# Mutating a nanobody against a Rummeliibacillus ubiquitin-like domain

A site where a β-strand runs beside a helix poses a mixed chemical problem. The strand's backbone needs hydrogen-bond partners in the proper geometry, the nonpolar side chains between strand and helix need covering, and nearby polar groups must be compensated for any water they lose. Here a nanobody meets such a site on a ubiquitin-like domain-containing protein from Rummeliibacillus.

Target sequence: MNHKRVTIDFMQSGGGNYDIAISQKMTVKQLLQSLAASLHTSIDLNSVIKLPLKQKTMMPEDRFMDYSISNGELLVVYSEQDKKGES

Starting nanobody: EVQLVESGGGLVQPGGSLRLSCTASGMDARKYDMGWYRQAPGNQRELAATITSGGRTNYADSVKGRFTISRDKNTVYLQMNSLKPEDTAVYYCHLLEPAGGGVEIFYWGQGTQVTVSS

A model of the two together, with the target as the first chain:
């Protein structure tokens, strides 16, 4: 009920995919903080998460509960560095 | 990087036995729950058996009494006895890593095919 099984994808930063369970009460930033600690890797905590199947973008302060996340959702992470490469 | 490598699958006649093994590398797997899931063509991946870091086991009703899960160091085993055609599936080794904030990371092997001929 509060947890969803999703795939998080770091391919934009050269990372891999991870199958995870997340609490829908978490924000994008909180999720990235937890993963950075566990994966022992540098993650840009100001990253956004794109939901390709819903054509929506979650900002760091957004909660997953506000986006109708379903089991099997794909979360694609885009860092601040990826955004700045356009300017 | 974390890797789970399965072995021991193959073709066996009904009533036969197979022993699956899965060795984890890239972490100290003794700290984490491990298990076996299986997926037949056209079906969802389903739990077959799990074993906690402390050795407590749990089985799906469909395999209870026929399958035995055990662990030693970074390796988990699945002894499969009295195999049936319904057990035909790809068997995936699984490891669960709790992350901070209640996040859980699921690691999977590439799978090993078990075929019970009929």

All structures and outcomes are computed rather than measured, with each effect drawn from a comparison of predicted interfaces. Numbering runs sequentially along each chain and follows no antibody scheme.

The starting binder works mainly through CDR3. Its E104 and F106 pair backbone to backbone with target strand residues A21 and D19, and framework W108 also hydrogen-bonds to D19. Binder V103 and I105 cover largely nonpolar surface, while E97 and G100 hydrogen-bond to S38 and S34 of the target helix. Each mutant is built on and compared with the best design so far, called the reference. Mutated positions always belong to the binder.

## The surface between strand and helix

The first mutant combines G to P at position 102 with I to M at position 105. G102 grazes target H3 and A21, and I105 rests against target I20 and L35. What follows for predicted binding is severe impairment. The mutant has no reliable placement on the target, so its contacts cannot be read, and this pair alone does not show which mutation is responsible.

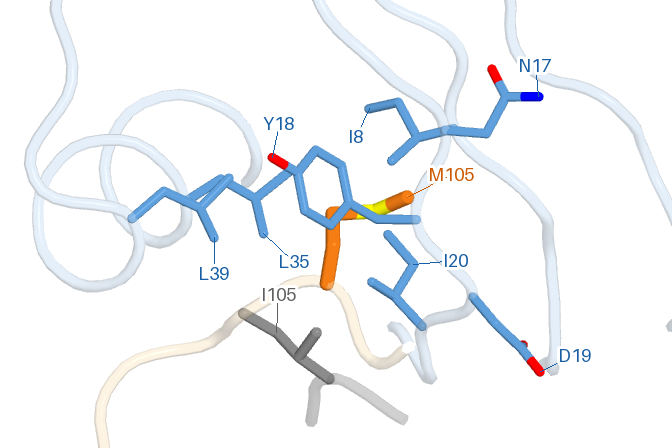
I to M at position 105, overlaid on the reference pose, with the old side chain gray, the new one orange and target residues including I20, L35 and L39 blue. Dashes in these pictures mark polar contacts in a single prediction; the description keeps to bonds found in a majority of the models.

V to F at position 103 replaces a side chain nestled among target M26, L31 and S34. Computationally, this binder compares very unfavorably with the reference. No dependable complex emerges, probably because a space that accommodates valine is too tight for a phenyl ring.

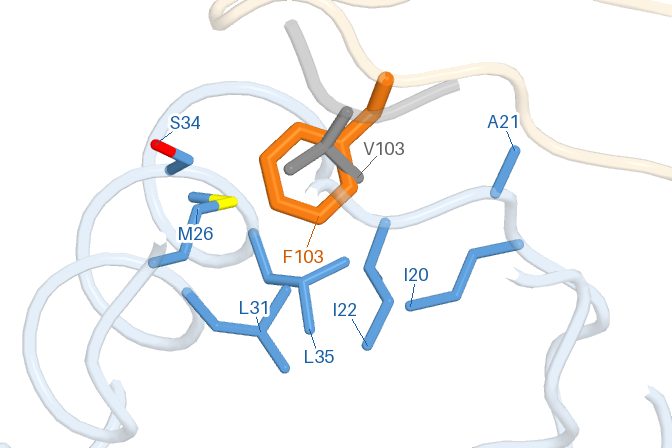
V to F at position 103, with target I20, M26, L31, S34 and L35.

## The helix serines and the strand edge

Binder E97 hydrogen-bonds to target S38. If E to T at position 97 is introduced, the predicted verdict for binding is impairment. T97 only brushes S38, although binder A99 now lies against target S34 and the G102 backbone bonds to target H3. Threonine seems too short to keep the S38 bond, and the gains elsewhere apparently do not compensate.

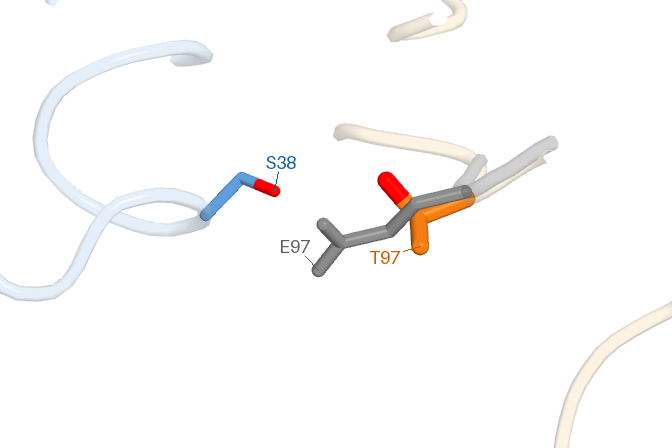
E to T at position 97, beside target S38.

A to T at position 99 is paired with G to L at position 102. Both original residues make only glancing contact, A99 with target S34 and S38, and G102 with target H3 and A21. Modelled affinity stands far below that of the reference. The binder cannot be placed with confidence. Either larger side chain might crowd the interface or distort the loop, but their effects are not separated.

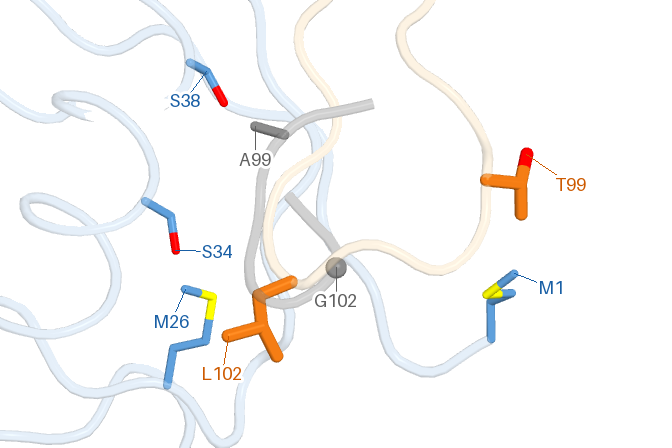
A to T at position 99 and G to L at position 102, with target M1, M26, S34 and S38.

Here G to A at position 101 and F to E at position 106 are examined. G101 skims target M26 and S34, while F106 lies across target R5, D19, I20 and A21. Predicted binding is diminished. A101 makes the same light contacts as glycine. E106 forms a salt bridge with R5 and keeps its backbone pairing, but no longer covers I20 or A21. Binder G102 gains a backbone bond with target S23, whereas G100 and V103 lose their hold on target S34. An exposed charge pair may be too little to repay these losses.

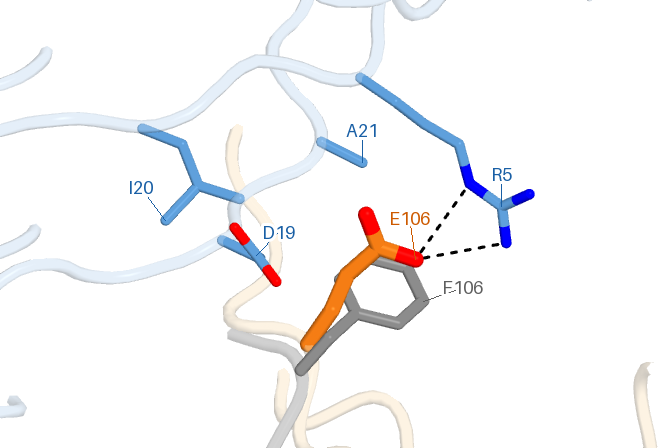
F to E at position 106, with target R5, D19, I20 and A21.

The binder is next changed by G to P at position 102 alone, where glycine lightly contacts target H3 and A21. The computed consequence for binding is a large impairment. Again no credible pose is found, so this proline suffices to explain the first mutant, leaving the effect of M105 unknown. Proline restricts the backbone and removes its amide hydrogen, and either change could disrupt this part of the loop.

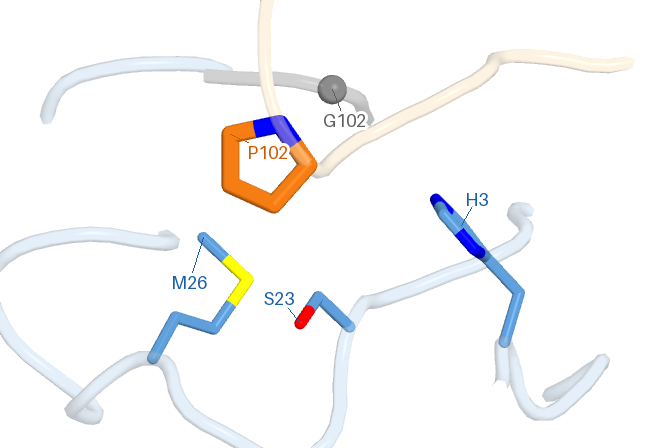
G to P at position 102, with target H3, S23 and M26.

E to Q at position 97 and F to H at position 106 alter the partner of target S38 and the ring that spans target R5, D19, I20 and A21. In the computation, this mutant binds favorably compared with the reference, and it becomes the new reference. Q97 bonds to the backbone of S38. H106 retains the D19 pairing and still covers R5, D19 and I20, while binder I105 gains contact with target Y18. Glutamine keeps glutamate's reach without its charge, and histidine offers a more polar ring beside two charged residues. Either could account for the gain.

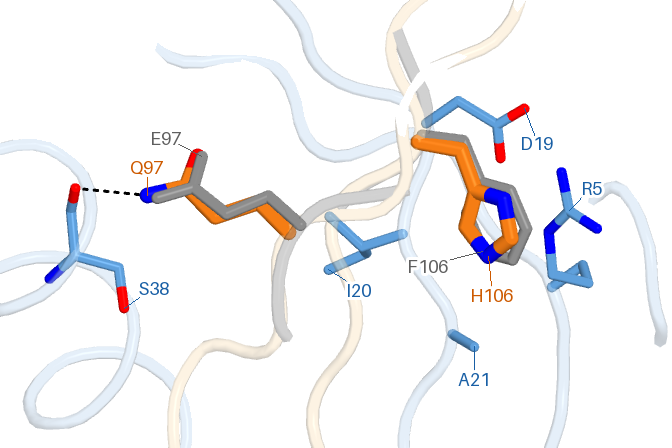
E to Q at position 97 and F to H at position 106, with target R5, D19, I20, A21 and S38.

Binder Q97 now bonds to the target S38 backbone, and V103 still sits among target M26, L31 and S34. If Q to D at position 97 and V to Y at position 103 are introduced, the expected verdict for binding is severe impairment. No trustworthy pose remains. The earlier phenylalanine result makes the bulk of Y103 a likely cause, though the shorter, charged D97 may contribute.

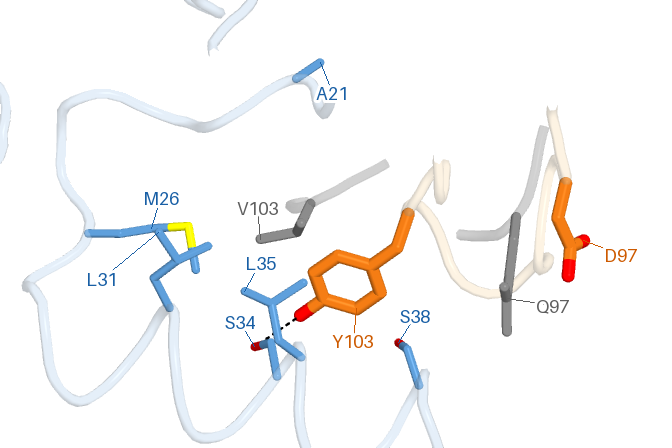
Q to D at position 97 and V to Y at position 103, with target M26, L31, S34 and S38.

G to D at position 102 accompanies H to W at position 106. G102 lies at the fringe of target H3 and A21, and H106 covers target R5, D19 and I20. Predicted affinity stands below that of the reference. D102 leans on H3 and makes a backbone hydrogen bond to it, and binder E104 settles against A21. However, W106 loses I20, and binder I105 loses target Y18. The larger indole may fit the strand less well, although it is not tested alone.

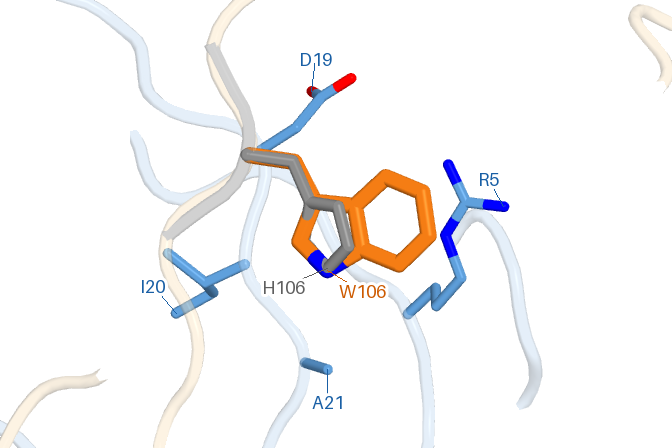
H to W at position 106, with target R5, D19, I20 and A21.

## The CDR3 tip and its surroundings

G to L at position 101 is examined at a glycine that only skims target M26 and S34. Modelled binding is essentially unaffected, and the reference is retained. L101 lies against target M26 and Q30, but this added contact brings no evident advantage.

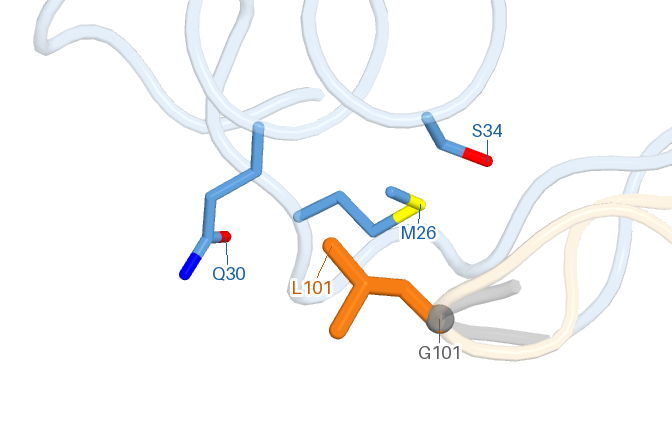
G to L at position 101, with target M26, Q30 and S34.

The binder is changed by G to F at position 101 and Y to H at position 107. G101 brushes target M26 and S34, and Y107 rests on target Y18. What follows for predicted binding is enhancement, and both mutations enter the reference. F101 spreads over target M26, Q30 and S34. H107 merely grazes target L39, and binder I105 also leaves Y18. A broad ring against the helix is a plausible benefit, but the credit cannot be divided between the two mutations.

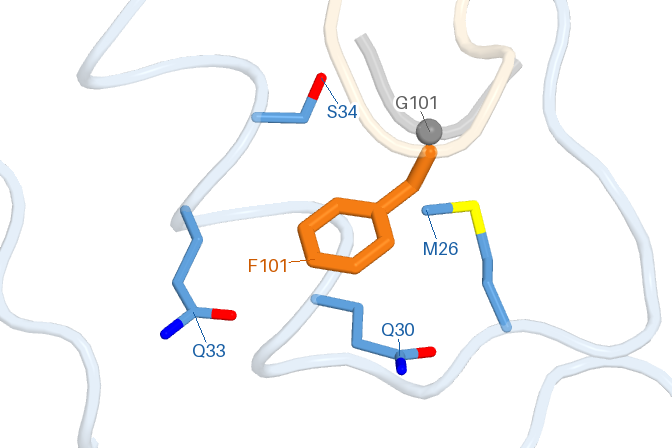
G to F at position 101, with target M26, Q30, Q33 and S34.

G to P at position 100 replaces a residue whose backbone hydrogen-bonds to target S34. Computationally, the binder carrying it compares favorably with the reference and takes its place. P100 keeps the bond and also presses against S34. Besides adding contact, the ring may hold the loop near its bound shape, reducing the flexibility lost on binding.

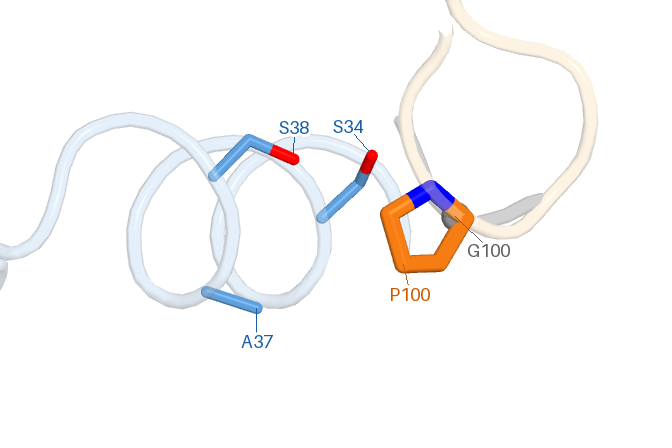
G to P at position 100, with target S34, A37 and S38.

In this reference, P100 both bonds to and rests on target S34, while F101 contacts target Q30 and S34. If P to G at position 100 and F to G at position 101 are introduced, the computed verdict for binding is a large impairment. The backbone bond survives, but G101 makes only faint contact with target S23, M26 and S34, and binder V103 loses S34. Together, the two rings appear to supply packing and order that glycines cannot.

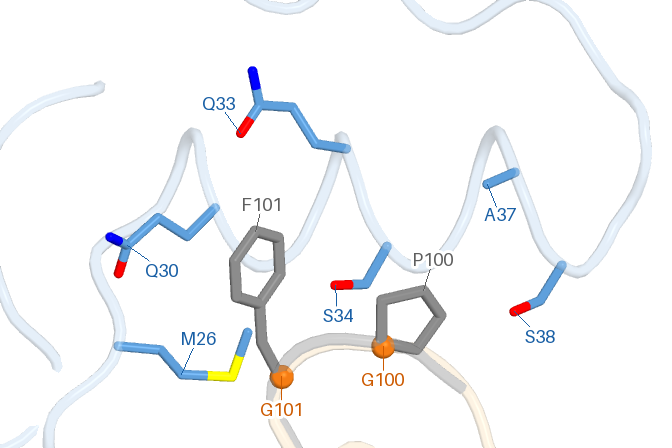
P to G at position 100 and F to G at position 101, with target M26, Q30, S34 and A37.

R to S at position 56 is combined with F to L at position 101. Binder R56, in CDR2, has no persistent target contact, whereas F101 lies on target Q30 and S34. Predicted affinity stands about level with that of the reference, and neither mutation is kept. S56 likewise finds no steady partner, and L101 contacts target M26 and Q30. Leucine seems able to stand in for phenylalanine in this background.

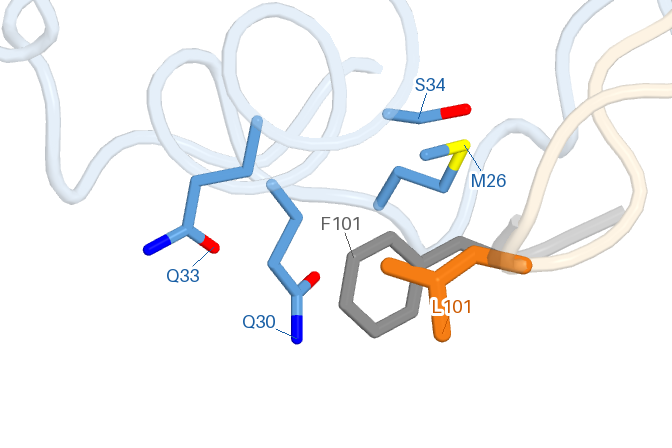
F to L at position 101, with target M26, Q30, Q33 and S34.

Here A to S at position 99 is examined, where alanine lightly contacts target S34 and S38. Predicted binding is greatly diminished. Yet S99 hydrogen-bonds to both serines and to the S34 backbone, and binder P100 gains contact with target A37. These contacts do not explain the loss. One possibility is that removing water from the hydroxyl costs more than its new bonds return.

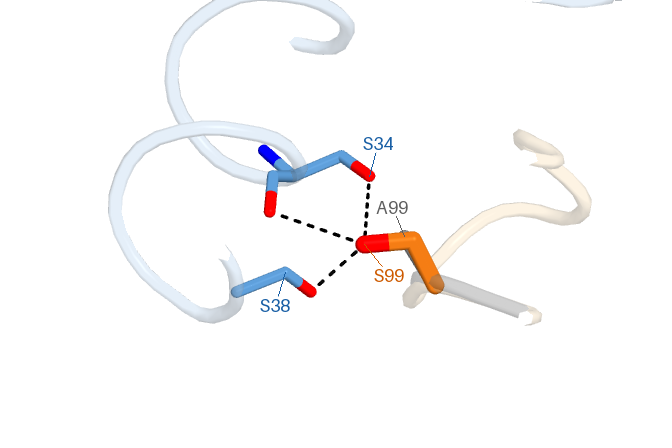
A to S at position 99, with target S34 and S38.

The binder is changed by G to D at position 102 alone, replacing the glycine that grazes target H3 and A21. The modelled result is no net effect on binding, and glycine stays. D102 rests against H3 and hydrogen-bonds to it without apparent benefit. This tolerance suggests that W106 caused the loss when the two were paired, although the reference has changed since then.

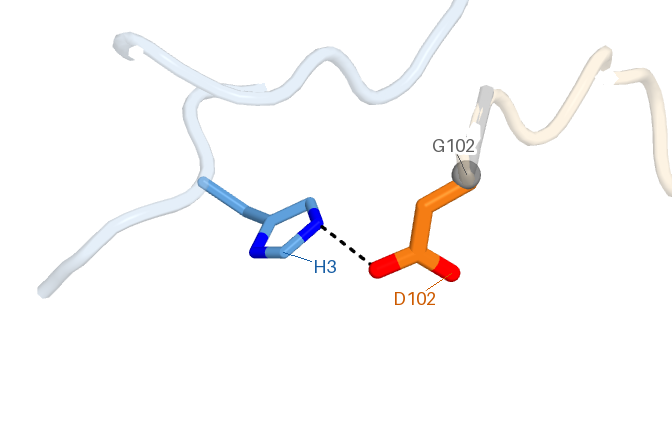
G to D at position 102, beside target H3.

## The interface as a whole

The best design carries E to Q at position 97, G to P at position 100, G to F at position 101, F to H at position 106 and Y to H at position 107. Its interface is modelled with confidence, and it is predicted to bind far better than the starting nanobody.

Final sequence: EVQLVESGGGLVQPGGSLRLSCTASGMDARKYDMGWYRQAPGNQRELAATITSGGRTNYADSVKGRFTISRDKNTVYLQMNSLKPEDTAVYYCHLLQPAPFGVEIHHWGQGTQVTVSS

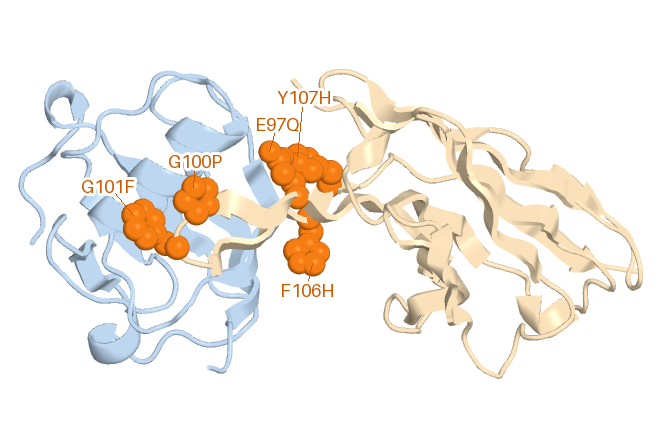
The final complex, with the target pale blue, the binder pale orange and the side chains that differ from the start shown as orange spheres.

The predictions favor a CDR3 that engages strand and helix together. Along the strand, binder positions 104 and 106 pair with the backbone of target A21 and D19, supported by binder W108. A modest ring such as histidine suits position 106, whereas glutamate and tryptophan each appear in a poorer double mutant. In the middle, the favored design keeps aliphatic side chains, with V103 against target M26, L31 and S34, and I105 against target I20, L35 and L39.

Along the helix, the predictions favor a polar side chain at position 97 long enough to reach target S38, alanine at 99, proline at 100 and a sizeable nonpolar residue, phenylalanine or leucine, at 101. Position 102 accepts glycine or aspartate, and the separate value of binder H107 is unresolved.

The changes to avoid are an aromatic ring at position 103, proline at 102, a hydroxyl at 99, a short side chain at 97 and a return to glycine at both 100 and 101. An added hydrogen bond or salt bridge is not, by itself, a sign of better predicted binding at this site.